Designing a minibinder for a bacterial HotDog ACOT-type protein

A phenylalanine on an exposed strand, beside the glycine-rich start of a helix, marks the binding site on this bacterial HotDog ACOT-type domain-containing protein. A 90-residue minibinder lays its own strand along the target's and sets its third helix against the neighbouring surface. All structures and outcomes here are computed rather than measured, so they may be mistaken.

Target sequence: MEKVTSNICKTKDIGTYGNLFGGVMLAWVDEAAGIYAMKKTGEKHMVTLRFGEVLFRKPVKVGDIVEFYCGNGKVGNSSFSFDIKAVVDGIDVFSTDCTLVALDSEGRPKTIDQK

Starting binder: SEGMTIEELREELEAAVEEYKELAKKMGSSISLDEEMMEDPDFLADLFSFFFYRRAFLDADDEDSRRLRSVAVRIMRILEALKEAEEAAQ

In silico complex, binder last:
Amino acid sequence: MEKVTSNICKTKDIGTYGNLFGGVMLAWVDEAAGIYAMKKTGEKHMVTLRFGEVLFRKPVKVGDIVEFYCGNGKVGNSSFSFDIKAVVDGIDVFSTDCTLVALDSEGRPKTIDQK
Amino acid sequence: SEGMTIEELREELEAAVEEYKELAKKMGSSISLDEEMMEDPDFLADLFSFFFYRRAFLDADDEDSRRLRSVAVRIMRILEALKEAEEAAQ
């Protein structure tokens, strides 16, 4: 797996129980997924179709540096599927698999041109 | 007020989250949460808000998507009631 992005958990990212908001984690995941899919396929218009099994493994706290890794990419006709995980201090805190779809200028699925 | 206890609301929350997981699994996805995060209503409210808006923003108007959104709304309502009950107990 390769490192794609990282984020620092800040005081604005947590609730009153001191844990990173679940939606903030998923927004960071979605950004990393988009970046990875665009780099691997060369497609500029990819949108997240779905997440598979979403595993929130450990809470994330203020000051944690969350590193996002992606790998095991598989190209379908108009889709790109891969694994993504988030790591804090060498420990997996989040993992999922996801599928993004390449879109044409009309917003319809387009064939991914493999070279 | 209508008083479900904190314990009753947490039982309803657990049941609603399990229903969401079953429906999501039928559609090719699911969630698994560490116990500490399952007990954090701010984490959960933000998580299920993300799922709701993502489905409303990206999904077609099919029956399975509508059911998932309906369960997410129910989860968010339970979490609001929990927050109010916990604040009232302080």

Each candidate carries substitutions in the binder and is compared with the template, the best design up to that point.

1. Problem: Would Met37→Leu/Glu39→Gln bind better or worse than the starting template? Solution: Better, by prediction, and it becomes the template. In the binder's second helix, Met37 lay against target Phe56, Lys58 and Pro59; Leu37 meets Asn19 and Pro59, while binder Asp34 picks up Lys58. Position 39 only grazes target Tyr17 before and after. A less flexible side chain at 37 or the lost charge at 39 could help, but their effects cannot be separated.

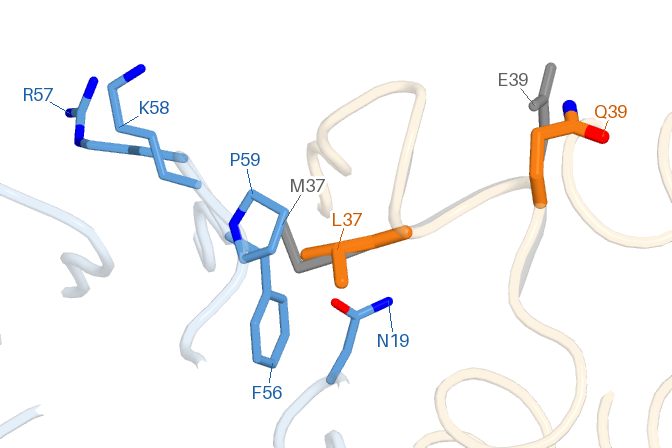
Met37→Leu/Glu39→Gln near target Asn19, Phe56 and Pro59, with old side chains gray, new ones orange and target residues blue. Each close-up shows one of several predicted models, with close polar atoms joined by dashes; the discussion ignores those that don't recur across predictions.

2. Problem: Does Leu33→His/Leu47→Met compromise recognition of the target? Solution: Yes, predicted recognition falls sharply, and the binder cannot be placed reliably. Both leucines touched target Phe56, one from the strand and one from the third helix, where Leu47 also met Gly22 and Leu26. A polar ring or a more flexible chain may spoil this hydrophobic cluster.

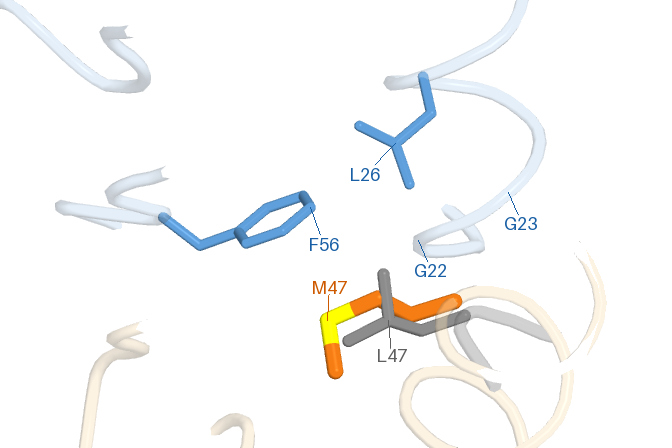
Leu47→Met with target Gly22, Gly23, Leu26 and Phe56.

3. Problem: What does Ser32→Thr/Leu33→Arg/Asp40→Asn do to affinity? Solution: It greatly lowers predicted affinity, leaving the binding mode uncertain. Ser32 paired its backbone with target Val54 and Phe56, Leu33 touched Phe56, and the loop residue Asp40 hydrogen-bonded to Asn19. Putting a charge beside the aromatic ring is a plausible cause, though the milder substitutions may contribute.

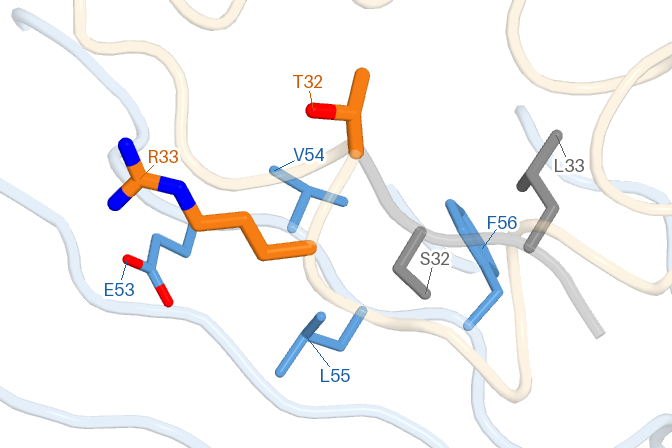
Ser32→Thr/Leu33→Arg overlaid on the template's pose, by target Val54, Leu55 and Phe56.

4. Problem: What is the expected binding outcome of Phe43→Leu? Solution: Probably much weaker binding, with no dependable model of the complex. From the third helix, Phe43 contacted target Phe21, Gly22 and Phe56. Leucine is also hydrophobic, so this lone substitution suggests that the site needs the ring's size and flat shape.

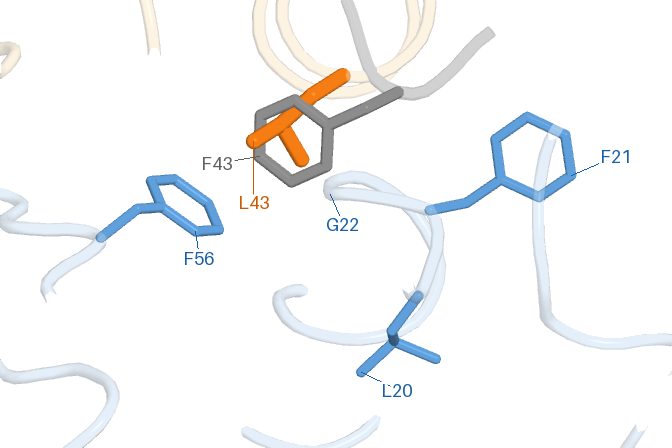
Phe43→Leu among target Leu20, Phe21, Gly22 and Phe56.

5. Problem: How should Leu33→Tyr/Phe51→Ile rank against the template? Solution: Far below it in predicted binding, with no convincing placement. Leu33 rested against target Phe56, and the binder's helical Phe51 against target Leu26. Tyrosine may crowd the first contact, or the shorter isoleucine may fall short of the second.

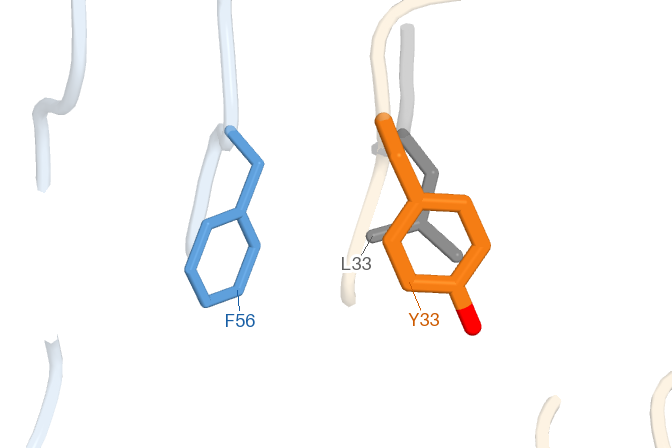
Leu33→Tyr beside target Phe56.

6. Problem: If you ordered Ser30→Phe, should you expect better or worse binding? Solution: Far worse, according to the prediction, which no longer settles on a pose. Ser30 made backbone hydrogen bonds with target Gly52 and Val54. Phenylalanine has the same backbone groups, so its bulk probably obstructs the close approach of the strands.

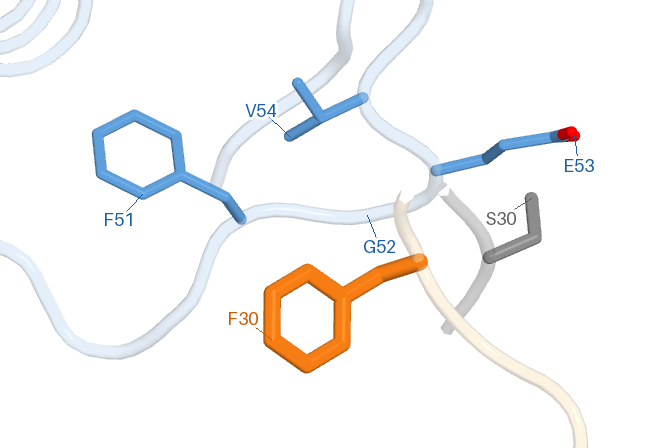
Ser30→Phe by target Phe51, Gly52, Glu53 and Val54.

7. Problem: Does Leu37→Asn/Asp40→Glu/Phe43→Tyr compromise recognition? Solution: Yes, severely in the model, and the new contacts cannot be trusted. Leu37 loses the hydrophobic side chain that met target Pro59, while Asp40 lengthens at its bond to Asn19. Tyr43 adds a hydroxyl where the ring met target Phe21, Gly22 and Phe56, perhaps with no room for it. Any of these could be responsible.

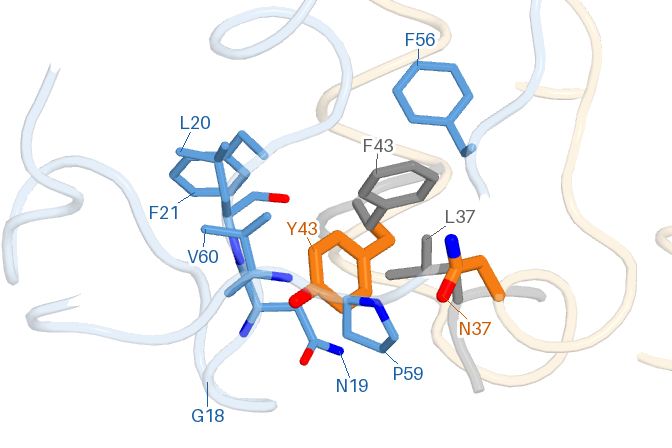
Phe43→Tyr/Leu37→Asn overlaid on the template's pose, near target Asn19, Phe21, Phe56 and Pro59.

8. Problem: What does Arg54→Lys/Arg55→Asn do to affinity? Solution: Computed affinity drops steeply, and the pose becomes doubtful. Binder Arg54, ending the third helix, touches target Thr48 in the template and formed a salt bridge with Asp30 in the starting design. Lysine keeps the charge but lacks arginine's broad hydrogen-bonding tip. Arg55 had no lasting target contact, though it could support the binder's fold.

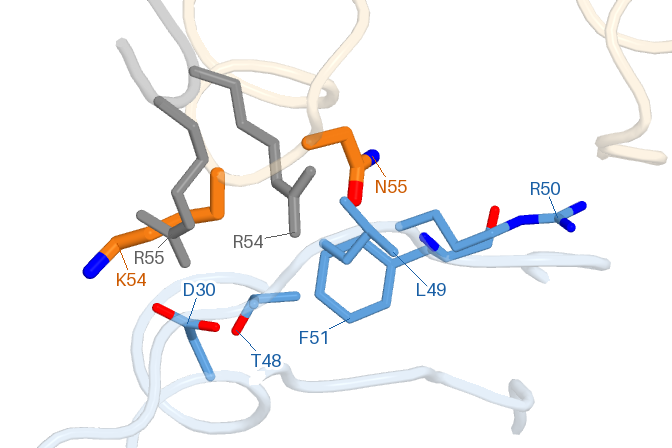
Arg54→Lys/Arg55→Asn overlaid on the template's pose, near target Asp30, Thr48 and Arg50.

9. Problem: What binding outcome is expected from Ile31→Val/Phe50→Met? Solution: Probably a large loss, as no reliable complex emerges. Ile31, on the strand, only brushed target Val54, whereas Phe50 covered Gly23, Leu26 and Ala27 on the target helix. Glycine and alanine leave a shallow surface that likely suits a flat ring, making position 50 the stronger suspect.

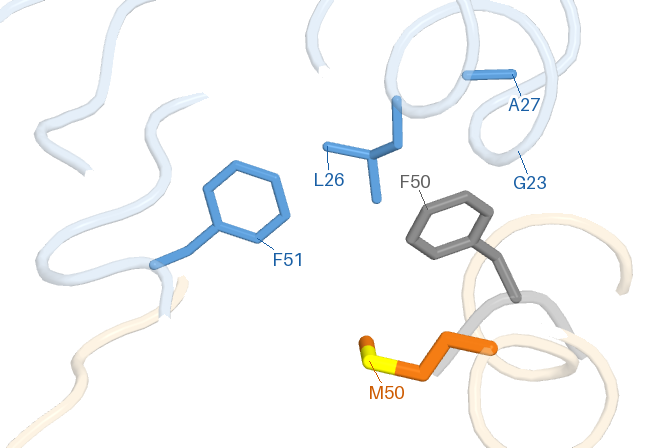
Phe50→Met overlaid on the template's pose, by target Gly23, Leu26 and Ala27.

10. Problem: Where should Asp40→Phe/Pro41→Leu/Phe43→Tyr rank against the template? Solution: Far below, by prediction, with its placement unresolved. Asp40 and Pro41 both touched target Tyr17, and an aspartate followed by proline is a classic way to start a helix. Replacing them may loosen the third helix and removes the side chain that bonded to target Asn19. Tyr43 again alters the ring beside target Phe21.

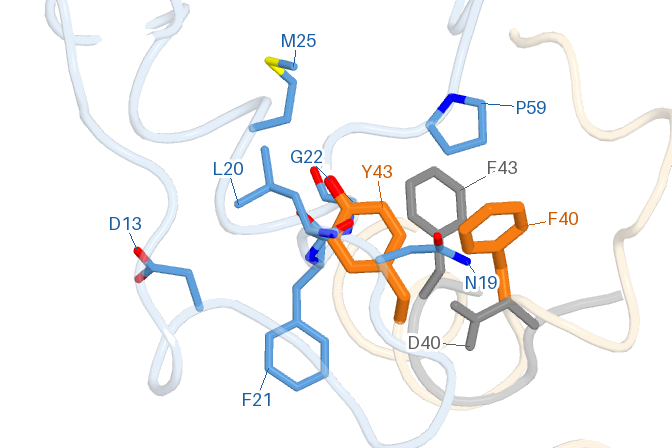
Phe43→Tyr/Asp40→Phe overlaid on the template's pose, near target Asn19, Phe21 and Gly22.

11. Problem: Would Asp40→Arg bind better or worse than the template? Solution: Much worse in the prediction, which finds no trustworthy arrangement. Here the substitution at 40 stands alone. A long, positive side chain probably cannot reproduce aspartate's short hydrogen bond to target Asn19 or its fit against Tyr17, and target Lys61 nearby may repel it.

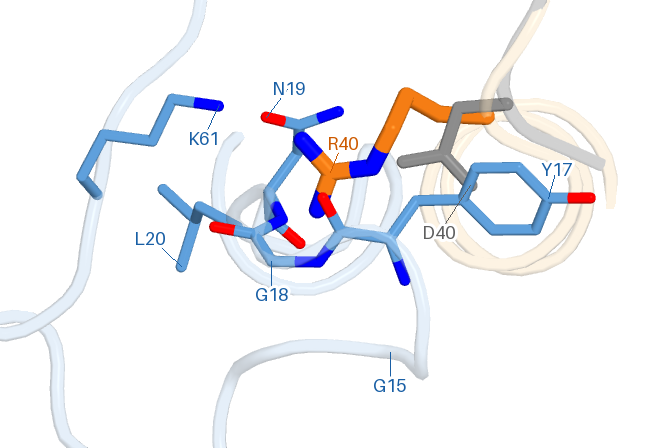
Asp40→Arg overlaid on the template's pose, near target Tyr17, Asn19 and Lys61.

12. Problem: Does Asp46→Ser compromise recognition? Solution: No, predicted recognition improves greatly, and this candidate becomes the template. In the third helix, Asp46 touched target Phe21 and hydrogen-bonded to the backbone of Gly23 and Val24. Serine keeps Phe21 and Gly23 but gives up Val24, and binder Ser29 loses its bond to target Gly52. The lost bonds cannot explain a gain; perhaps a small, neutral hydroxyl costs less to bury than a carboxylate.

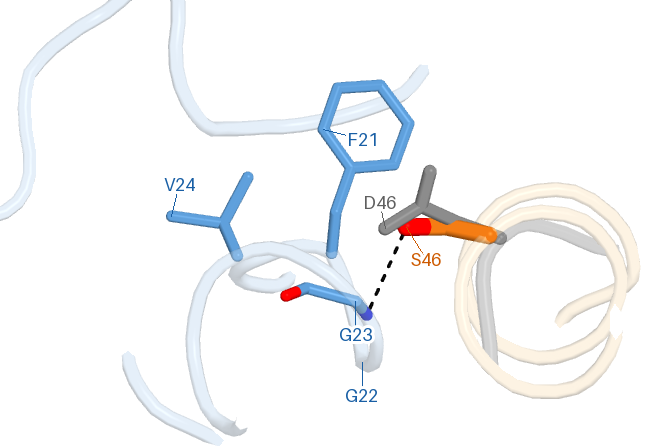
Asp46→Ser by target Phe21, Gly22, Gly23 and Val24.

13. Problem: What does Ser30→Asn/Asp34→Gly/Leu37→Asp do to affinity? Solution: It cuts modelled affinity drastically, and no clear binding mode remains. Ser30 and Asp34 held the ends of the strand pairing, with Asp34 bonding to the backbone of target Phe56 and touching Arg57 and Lys58. Glycine may slacken that end, while Asp37 brings a charge to the hydrophobic contact with target Pro59.

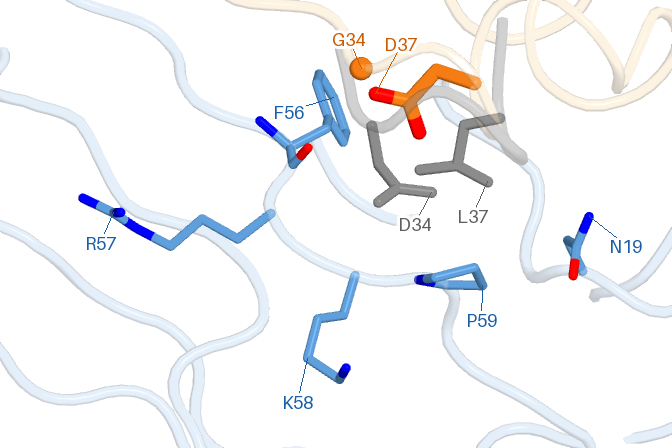
Leu37→Asp/Asp34→Gly overlaid on the template's pose, near target Phe56, Arg57, Lys58 and Pro59.

14. Problem: What is the expected outcome of Asp34→Trp/Asp40→Trp/Phe50→Ser? Solution: Probably far poorer binding, without a credible pose. Bulky rings replace the aspartates beside target Lys58 and Asn19, and serine is too small to cover target Gly23, Leu26 and Ala27 as Phe50 did. Crowding and lost hydrophobic contact may both play a part.

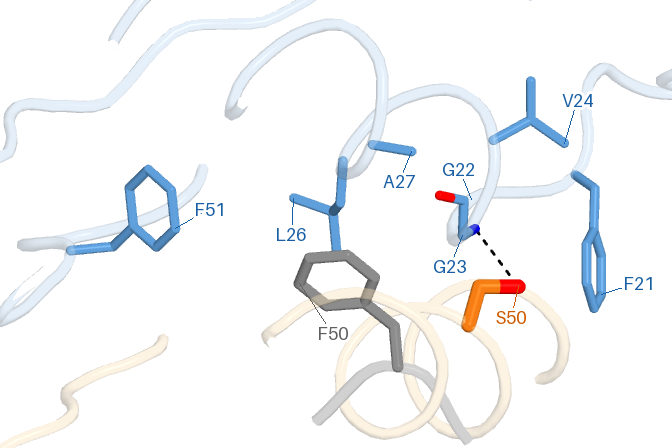
Phe50→Ser by target Gly23, Leu26 and Ala27.

15. Problem: How should Gln39→Thr/Phe43→Ser rank against the template? Solution: Far beneath it in computed binding, and the complex is poorly defined. Gln39 hardly reached target Tyr17, while Phe43 sat among Phe21, Gly22 and Phe56. Since even leucine is a poor replacement at 43, a gap left by serine is the likelier cause.

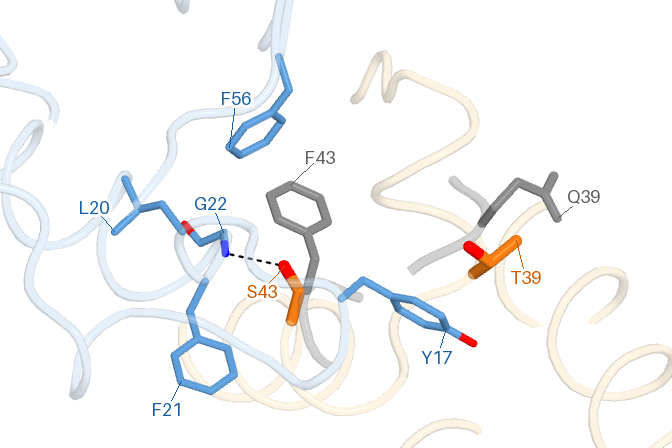
Phe43→Ser/Gln39→Thr near target Tyr17, Phe21, Gly22 and Phe56.

16. Problem: Would an order for Ile31→Val/Asp42→Asn/Phe50→Val bring a better or worse binder? Solution: A far worse one, by prediction, although it still docks. Val31 skims target Val54 as isoleucine did. Early in the third helix, Asn42 keeps a hydrogen bond to target Thr16 but loses the one to its backbone, and Val50 no longer reaches Ala27. Binder Ser29 regains its bond to target Gly52, which apparently does not compensate.

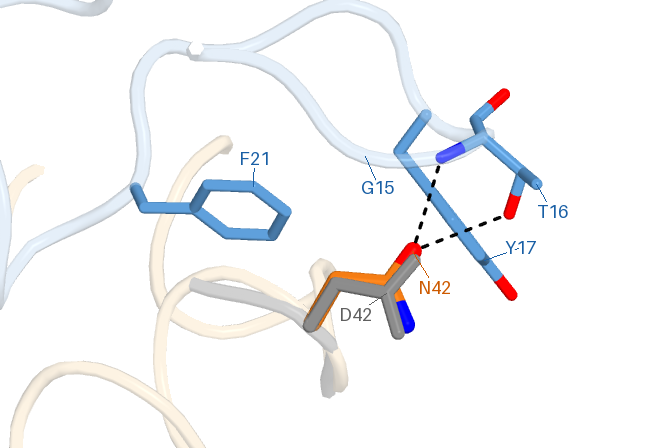
Asp42→Asn by target Gly15, Thr16, Tyr17 and Phe21.

17. Problem: Does Asp34→Val/Glu36→Gly compromise recognition? Solution: Yes, predicted recognition declines. Val34 preserves the backbone bond to target Phe56 and trades Lys58 for Pro59, while binder Leu37 gains contact with Phe56. Gly36, however, loses glutamate's salt bridge to target Lys61 and its contact with Pro59. Removing acids from this positively charged loop probably hurts, and glycine may also weaken the binder's second helix.

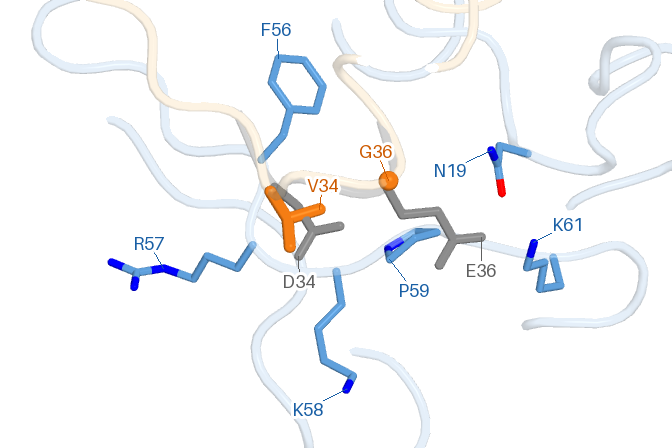
Asp34→Val/Glu36→Gly near target Arg57, Lys58, Pro59 and Lys61.

18. Problem: What does Ile31→Leu/Leu33→Ile/Ala56→Ile do to affinity? Solution: It raises predicted affinity, giving a new template. Leu31 now sits against target Val54 and Phe56, while Ile33 retreats to a light touch on Phe56. The binder's loop position 56, previously without a lasting contact, reaches target Phe51, and binder Ser29 gains a hydrogen bond to target Arg50. Broader hydrophobic coverage may explain the gain, but no single substitution can take the credit.

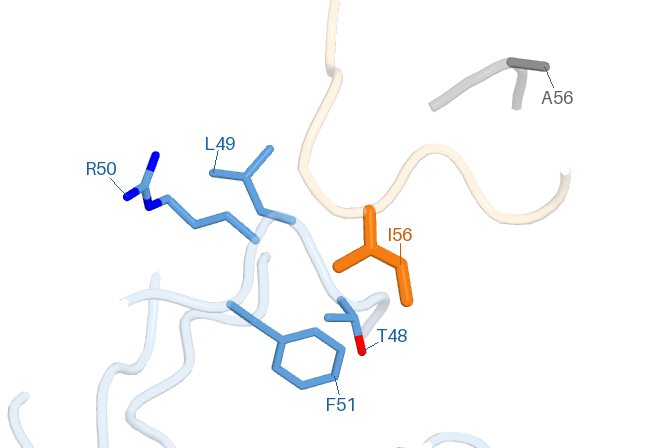
Ala56→Ile near target Thr48, Arg50 and Phe51, with the earlier binder overlaid on the new pose.

19. Problem: What is the expected binding outcome of Ser30→Gly? Solution: Probably little change, so the template stays. Gly30 keeps the backbone bond to target Val54 but loses the one to Gly52. Binder Ser29 switches from target Arg50 to the Gly52 backbone, and binder Phe57 leaves Val54. Set beside the phenylalanine result, this suggests that small size matters more here than serine's hydroxyl.

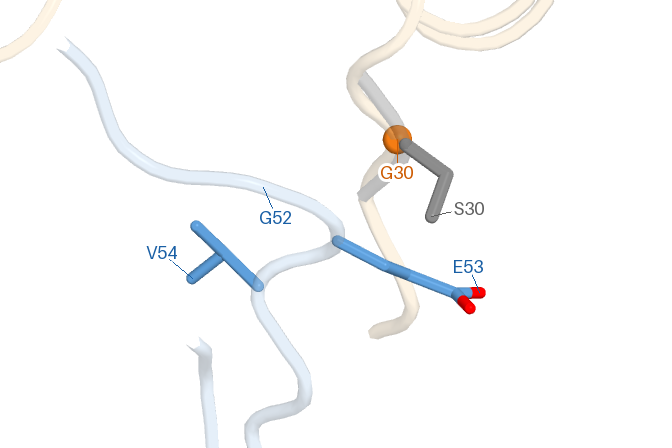
Ser30→Gly by target Gly52, Glu53 and Val54.

The best design is candidate 18, which carries Ile31→Leu/Leu33→Ile/Met37→Leu/Glu39→Gln/Asp46→Ser/Ala56→Ile. It is predicted to bind far better than the starting design, with a confidently modelled interface.

Final binder: SEGMTIEELREELEAAVEEYKELAKKMGSSLSIDEELMQDPDFLASLFSFFFYRRIFLDADDEDSRRLRSVAVRIMRILEALKEAEEAAQ

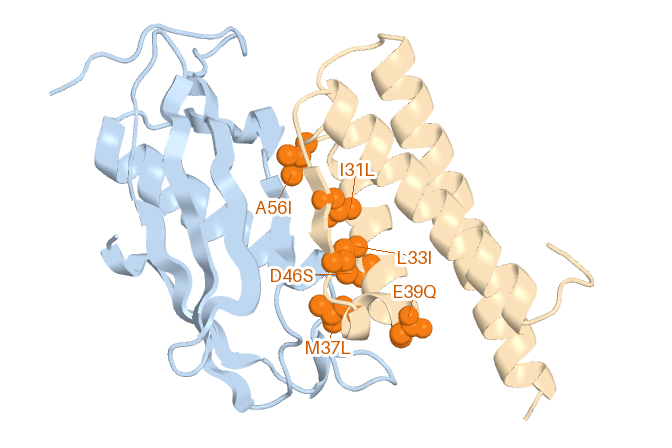
The final complex, with the target pale blue, the binder pale orange and side chains that differ from the start as orange spheres.

The predictions favor a binder whose positions 30, 32 and 34 pair through the backbone with target Gly52, Val54 and Phe56, with a small residue at 30. They favor a hydrophobic core next to this pairing: phenylalanine at binder 43 against target Phe21 and Phe56, supported by aliphatic side chains at 31, 33 and 47. Less firmly, because the substitutions came in groups, they favor phenylalanines at binder 50 and 51 over the target helix, leucine at 37 by target Pro59, and isoleucine at 56 against target Phe51.

Among polar positions, the clearest preferences are serine over aspartate at binder 46, facing the target's Gly23 backbone, and aspartate over arginine at 40, beside target Asn19. The better designs also keep Asp42 for target Thr16, Asp34 and Glu36 for the lysine-bearing loop, and Arg54 for target Asp30. The predictions discourage bulk at binder 30, shrinking the ring at 43 and, more tentatively, polar or aromatic side chains at 33.